# Substitutions in a minibinder against a Hyphomicrobiales helix-turn-helix protein

The target was a helix-turn-helix protein from Hyphomicrobiales.

Target sequence: MPKSLYTERHKAIAAMIAKTRRDNGFTQVHVAESMGGGWSQPIIASIERGGRRLDLVELIKLADIIQLDLHELIDHLRTIPDE

Starting binder sequence: SEELIQRLEEEMIRLFEEARRRSRELYERVSRVFEEYVQDAEESGDPAAIIAALREAIREIRRLLA

Here is the predicted structure of the unmutated complex.
């Protein structure tokens, strides 16, 4: 079975990013600017929709910007079955 | 379809890059169009609404960049 961008774990990452950003009052524009060159609002939007992958280094930086606790994220993902 | 959404998002990304090269003010105007047209549709999760919103936003942004 091929790995998919839209697995339940990928969807959970996207949803937690979107919720944390909104709850903490950050805009997608601010997050994109903080990520640096090559990032833009539609890229953040795609990530939050679950349509774009993040590597680990990118995820760590994004989580720091929006104040997402990676420990909590990982704990949540471990409750979701991996195929 | 997710493929169509991806293609429209890629075009949107290209438009943002063009706006950034031209000026900070134009980039901010493009960002407001994206928020106005696309944000609610994306929060809805409805692929058809997302596609329609992206198409309308692209049209408006192209007009601004013309």
């Amino acid at each position: 079975m091929p790995k998919s961008l839209y697995t339940e774990r990928h969807k959970a990452i996207a949803a937690m990013i979107a919720k944390t950003r909104r709850d903490n009052g950050f805009t997608q524009v601010h997050v994109a600017e903080s990520m640096g060159g090559g990032w833009s609002q539609p890229i953040i939007a795609s990530i939050e929709r679950g349509g774009r992958r993040l590597d680990l280094v990118e995820l760590i930086k994004l989580a720091d910007i929006i104040q997402l606790d990676l420990h909590e994220l990982i704990d949540h993902l471990r409750t979701i079955p991996d195929e | 379809s997710e493929e169509l959404i991806q293609r429209l998002e890629e075009e949107m990304i290209r438009l943002f890059e063009e706006a950034r090269r031209r000026s900070r003010e134009l980039y901010e105007r493009v960002s407001r169009v994206f928020e106005e047209y696309v944000q609610d549709a994306e929060e809805s999760g409805d692929p058809a609404a997302i596609i329609a919103a992206l198409r309308e936003a692209i049209r408006e942004i192209r007009r601004l960049l013309a």

All structures and outcomes described here were computed, and none was measured in an experiment.

## F34→L and E43→K

In helix 2 of the starting binder, the first baseline, F34 lay against target Q41, P42 and A45, while E43 grazed target R22. Our model estimated that F34→L with E43→K greatly diminished binding, and neither was kept. The binder docked differently, with L34 against target V57 and K43 lacking a steady partner. Loss of the aromatic ring may have undone the original fit, although the substitutions were not tested separately.

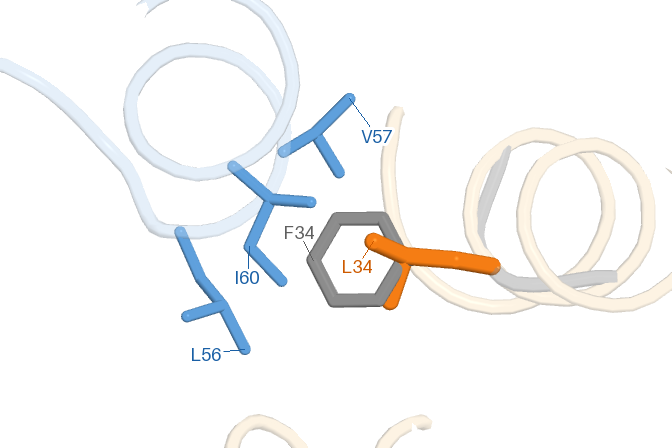
F34→L near target L56, V57 and I60, with the earlier binder overlaid on the new pose (old side chain gray, new orange, target residues blue). Dashes in these pictures mark polar contacts in a single prediction; the discussion ignores those that don't recur across predictions.

## E2→F

E2, at the start of binder helix 1, rested against target Y6, hydrogen-bonded to it and formed a salt bridge with target R49. The predicted effect of E2→F on binding was negative, so the baseline stood. F2 touched target L5 and Y6 but made neither polar interaction. The added nonpolar contact apparently did not compensate for the lost carboxylate.

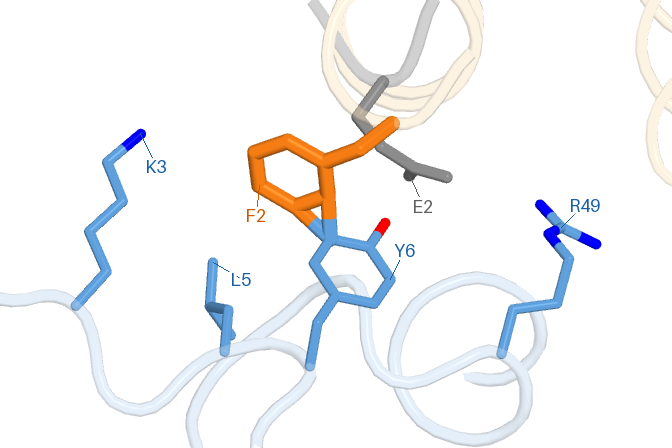
E2→F with target K3, L5, Y6 and R49.

## E9→D and I13→A

In binder helix 1, E9 hydrogen-bonded to target S46 and paired with target R49, and I13 sat against target P42 and I43. In silico, the affinity of the E9→D, I13→A variant declined sharply relative to the baseline, and it was dropped. No reliable pose emerged. Both side chains became shorter, so aspartate may have fallen short of its partners, alanine may have left a gap, or both.

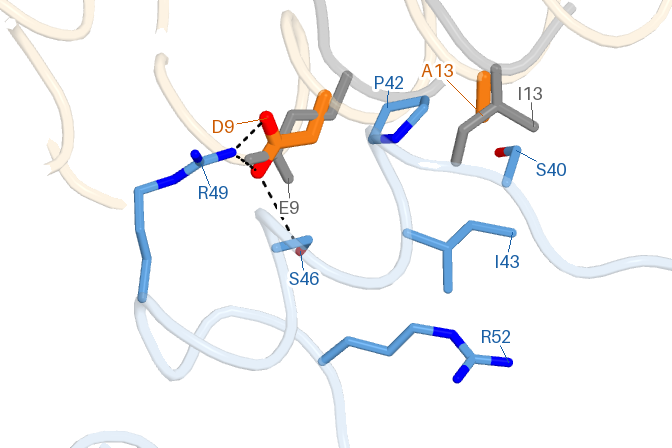
E9→D and I13→A with target P42, I43, S46 and R49.

## Q6→L and S31→Q

Binder Q6, in helix 1, hydrogen-bonded to the backbone of target G51, and S31, in helix 2, only brushed target V29 and Q41. The modelled interface after Q6→L and S31→Q was plausibly more stable, and this design became the baseline. L6 gave up the hydrogen bond and settled against target Y6 and G51, while Q31 made fuller contact with target V29. Better packing at either position could explain the gain.

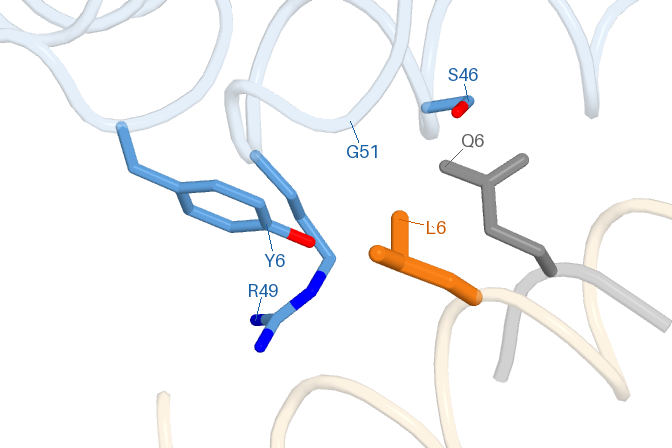
Q6→L with target Y6, S46, R49 and G51.

## M12→F

M12, in binder helix 1, contacted target P42. Our model estimated that M12→F strongly diminished binding, so methionine stayed. F12 still met P42, binder L6 and E9 gained packing against target R49, and binder I13 reached target R52. However, E9 lost its hydrogen bond to target S46. The rigid ring may have shifted the helix where flexible methionine had fitted.

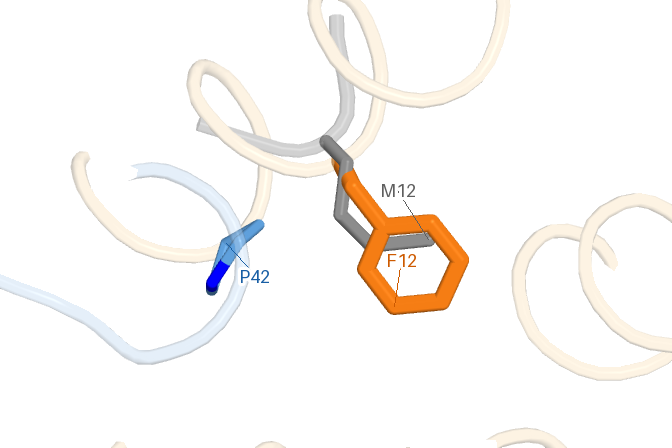
M12→F beside target P42.

## I13→W

One turn along the same helix, binder I13 lay against target P42 and I43. The computed effect of I13→W on binding was strongly negative, and the substitution was discarded. The variant could not be placed on the target with confidence. The large indole probably did not fit the space that isoleucine had occupied.

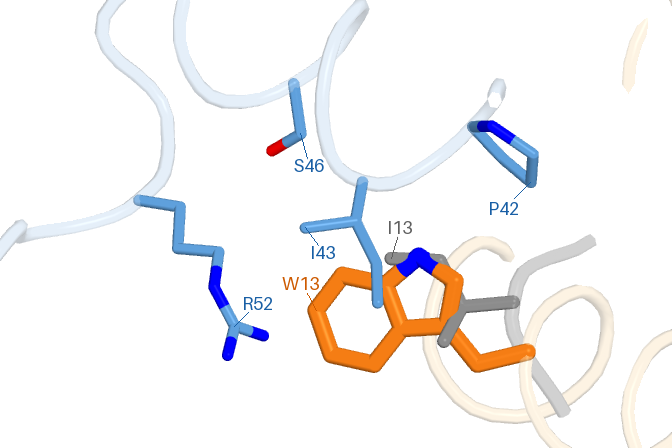
I13→W with target P42, I43, S46 and R52.

## E35→S and A53→G

Binder E35, in helix 2, made marginal contact with target V29 and Q41, and A53, in helix 3, had no consistent target contact. In silico, the affinity of the E35→S, A53→G variant improved over the baseline, and both substitutions were carried forward. S35 hydrogen-bonded to target Q41, while G53 still had no steady partner. Binder E2 regained its salt bridge with target R49, and binder E3 met target M1. A short hydroxyl side chain may suit Q41 better than a long acidic one, but a contribution from G53 could not be excluded.

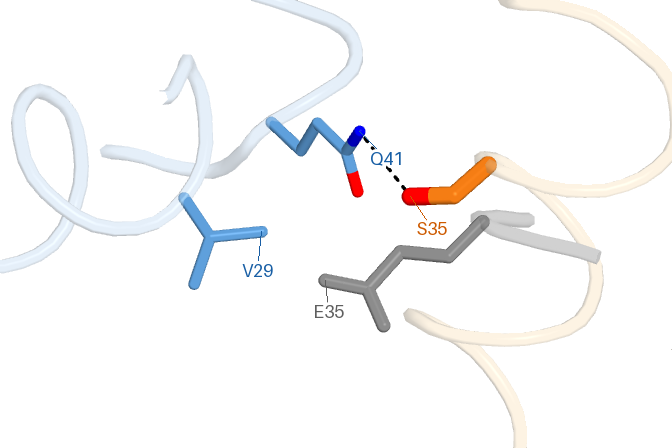
E35→S with target V29 and Q41.

## E9→F

Binder E9 linked helix 1 to target S46 by a hydrogen bond and to target R49 by a salt bridge. The modelled interface after E9→F was plausibly far less stable, and glutamate was retained. The binder adopted another pose, with F9 among target L56, L59, I60 and I74. Phenylalanine can make neither original bond, which suggests that these polar links helped position the binder.

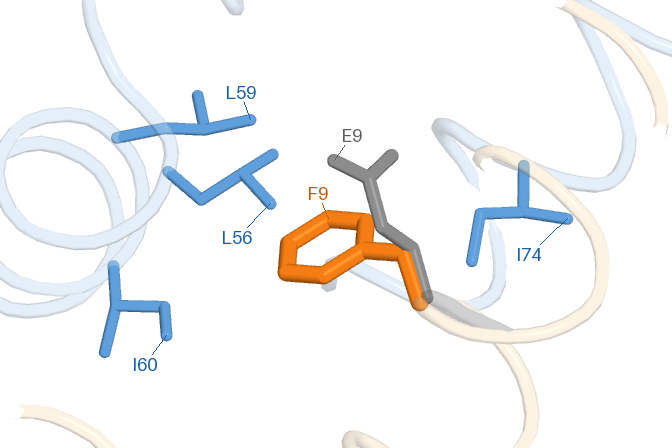
E9→F with target L56, L59, I60 and I74, with the earlier binder overlaid on the new pose.

## L6→H and F16→V

In helix 1 of the baseline, L6 touched target M1 and G51, and F16 covered target S40 and P42. Our model estimated that L6→H with F16→V greatly diminished binding, and the pair was rejected. H6 only skimmed G51, and V16 reached P42 alone. Binder Q31 gained a hydrogen bond to the target Q41 backbone, but binder E2 lost its salt bridge and E3 its packing. Reduced hydrophobic coverage at either substituted position was a likely cause.

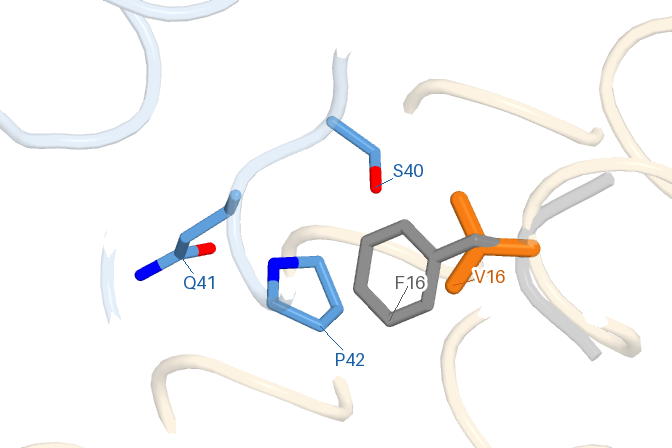
F16→V with target S40, Q41 and P42.

## I5→S and I50→V

Binder I5, in helix 1, leaned on target R49, which I50 in helix 3 scarcely reached. The predicted effect of I5→S with I50→V on binding was about neutral, and the baseline was unchanged. S5 had no steady contact, whereas V50 rested against R49. The salt bridge to that arginine passed from binder E2 to binder E42, and binder F16 gained contact with target Q41. The gains and losses may have roughly cancelled.

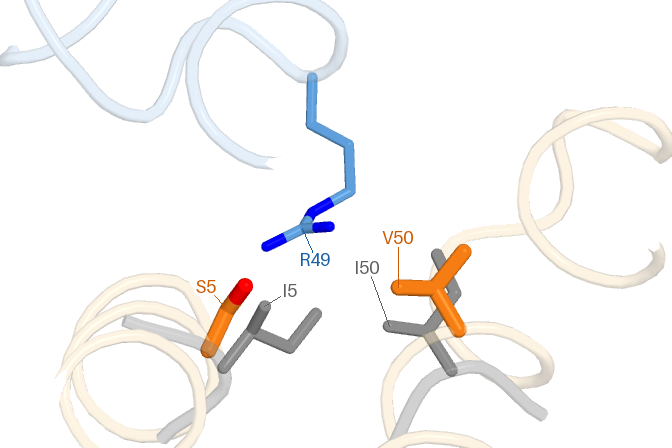
I5→S and I50→V around target R49.

## I5→V and Q31→Y

The baseline still had I5 against target R49 and Q31 against target V29. In silico, the affinity of the I5→V, Q31→Y variant declined steeply, and neither substitution was adopted. There was no dependable pose from which to read contacts. Since position 5 had tolerated serine in the preceding design, the bulky tyrosine was the likelier cause, though it was not isolated.

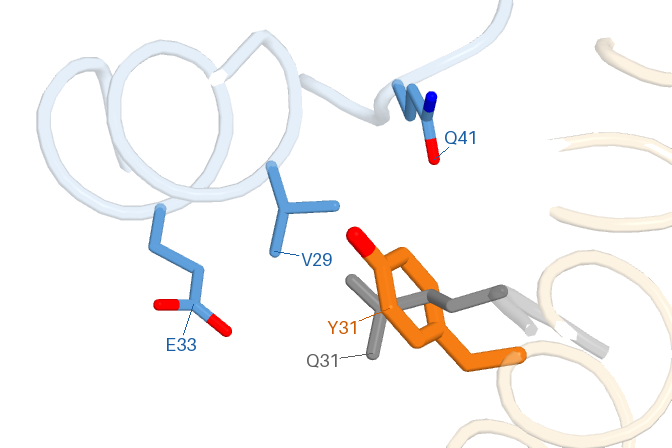
Q31→Y with target V29, E33 and Q41.

## E42→M

E42, in binder helix 2, lightly touched target Q28 and A45. The modelled interface after E42→M was plausibly more stable, and the design became the baseline. M42 lay against target A45 and R49. Binder E2 regained its hydrogen bond to target Y6 and F16 its contact with target Q41, while binder E3, I5 and L6 lost packing against target M1, R49 and G51, respectively. Methionine's flexible, nonpolar chain probably suited the alanine methyl group and the aliphatic part of the arginine.

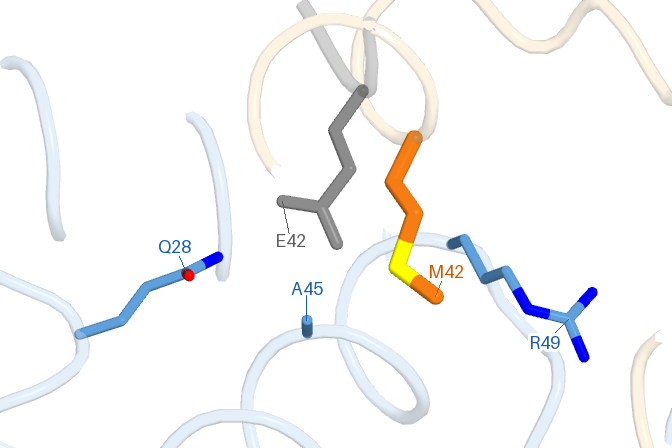
E42→M with target Q28, A45 and R49.

## F16→K and Y27→L

Binder F16 now spanned target S40, Q41 and P42, and Y27, in helix 2, grazed target W39 and S40. Our model estimated that F16→K with Y27→L severely diminished binding, so both aromatic residues stayed. No trustworthy pose was found. Replacing a well-packed ring with charged lysine was a plausible cause, although Y27→L may have contributed.

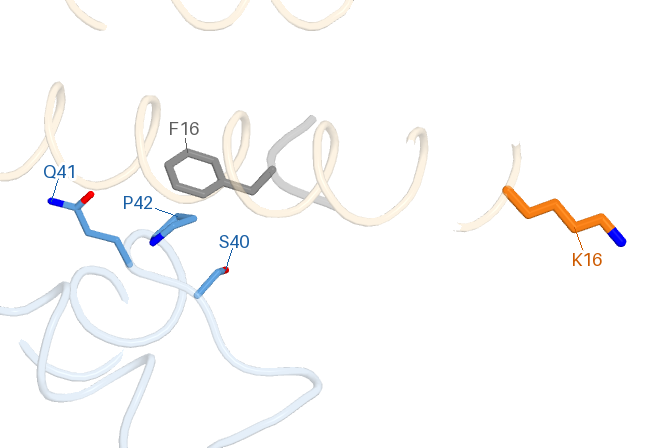
F16→K with target S40, Q41 and P42, with the variant overlaid on the earlier pose.

## E2→W and Q31→L

Binder E2 held its hydrogen bond to target Y6 and its salt bridge with target R49, and Q31 contacted target V29. The predicted effect of E2→W with Q31→L on binding was strongly negative, and the baseline stood. The binder changed pose, placing W2 against target L5 and D82 and L31 against target V57. As with E2→F, loss of the carboxylate may have mattered, but the share due to leucine was unknown.

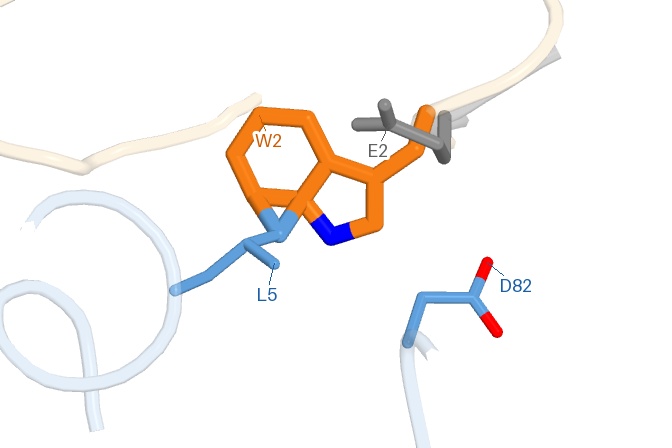
E2→W with target L5 and D82, with the earlier binder overlaid on the new pose.

## F34→K

F34, in binder helix 2, still covered target Q41, P42 and A45. In silico, the F34→K variant's affinity fell far below that of the baseline, and phenylalanine was kept. The binder's placement became uncertain. Lysine presumably offered too little flat, nonpolar surface and brought a charge to the proline and alanine patch.

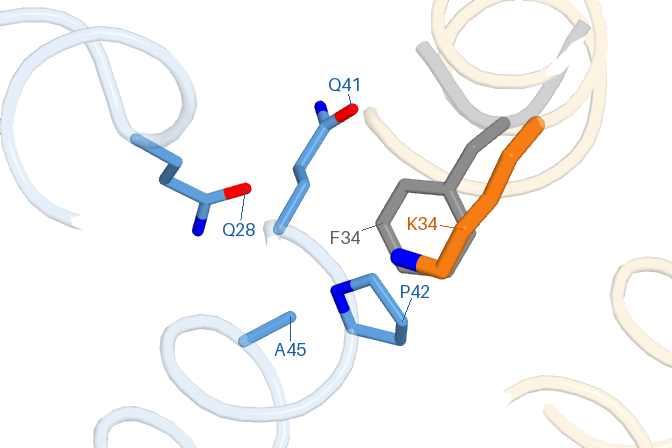
F34→K with target Q28, Q41, P42 and A45, with the variant overlaid on the earlier pose.

## Q31→N

Binder Q31, in helix 2, rested against target V29. The modelled interface after Q31→N was plausibly about as stable as before, and glutamine remained in the baseline. N31 preserved the V29 contact, although binder F16 lost contact with target Q41. The shorter amide appeared able to do much the same job.

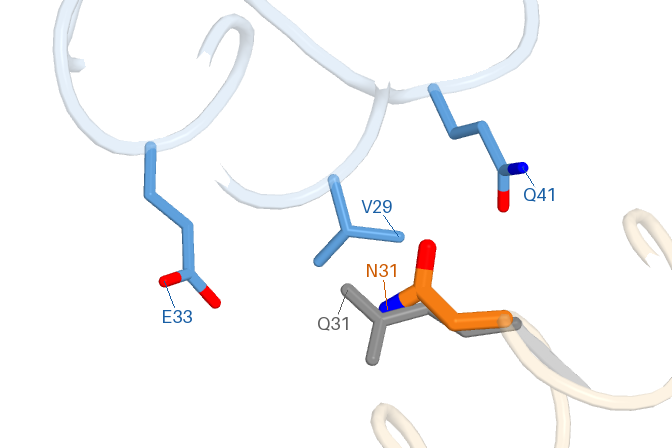
Q31→N with target V29, E33 and Q41.

## F16→L and R24→W

Binder F16 lay across target S40, Q41 and P42, and R24, in helix 2, made only glancing contact with target E33. Our model estimated that F16→L with R24→W greatly diminished binding, and neither was kept. The variant had no reliable pose. Leucine may have been too small to replace the ring, or tryptophan may have been poorly suited to the acidic E33.

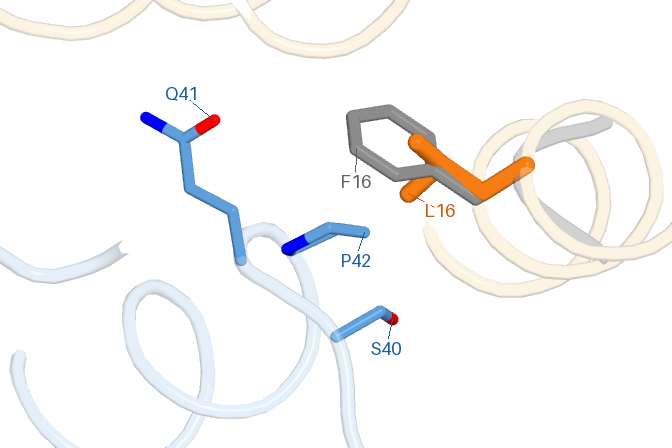
F16→L with target S40, Q41 and P42, with the variant overlaid on the earlier pose.

## Q6→L, S31→Q, E35→S, E42→M and A53→G combined

The best design carried these five substitutions. It was predicted to bind far better than the starting binder, and its interface was modelled with confidence.

Final binder sequence: SEELILRLEEEMIRLFEEARRRSRELYERVQRVFSEYVQDAMESGDPAAIIAGLREAIREIRRLLA

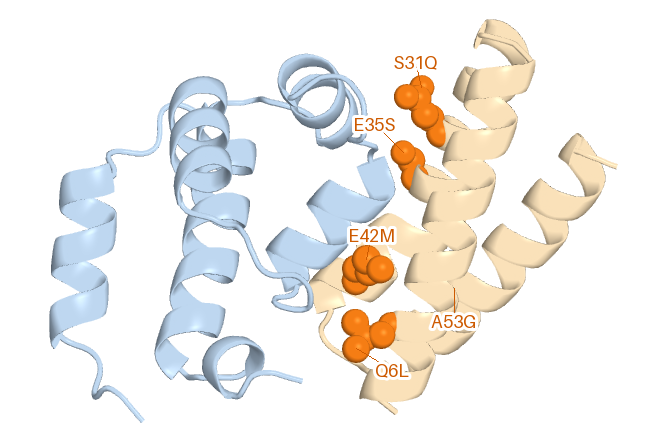
The final complex, with the target pale blue, the binder pale orange and side chains that differ from the start as orange spheres.

The predictions favored a hydrophobic cluster of binder M12, I13, F16 and F34 around target P42, together with glutamates at binder positions 2 and 9 to engage target Y6, S46 and R49. Gains came around this core, most clearly from methionine at position 42 against target A45 and R49. Leucine at 6, an amide at 31 beside target V29 and serine at 35 bonded to target Q41 were also favored, although each entered as part of a pair.

The predictions argued against aromatic residues at binder positions 2, 9, 12 and 13, and against lysine at 34. Every design that replaced F16 or F34, shortened E9 and I13, or put tyrosine or leucine at 31 was also predicted to bind far worse, though most of that evidence came from paired substitutions.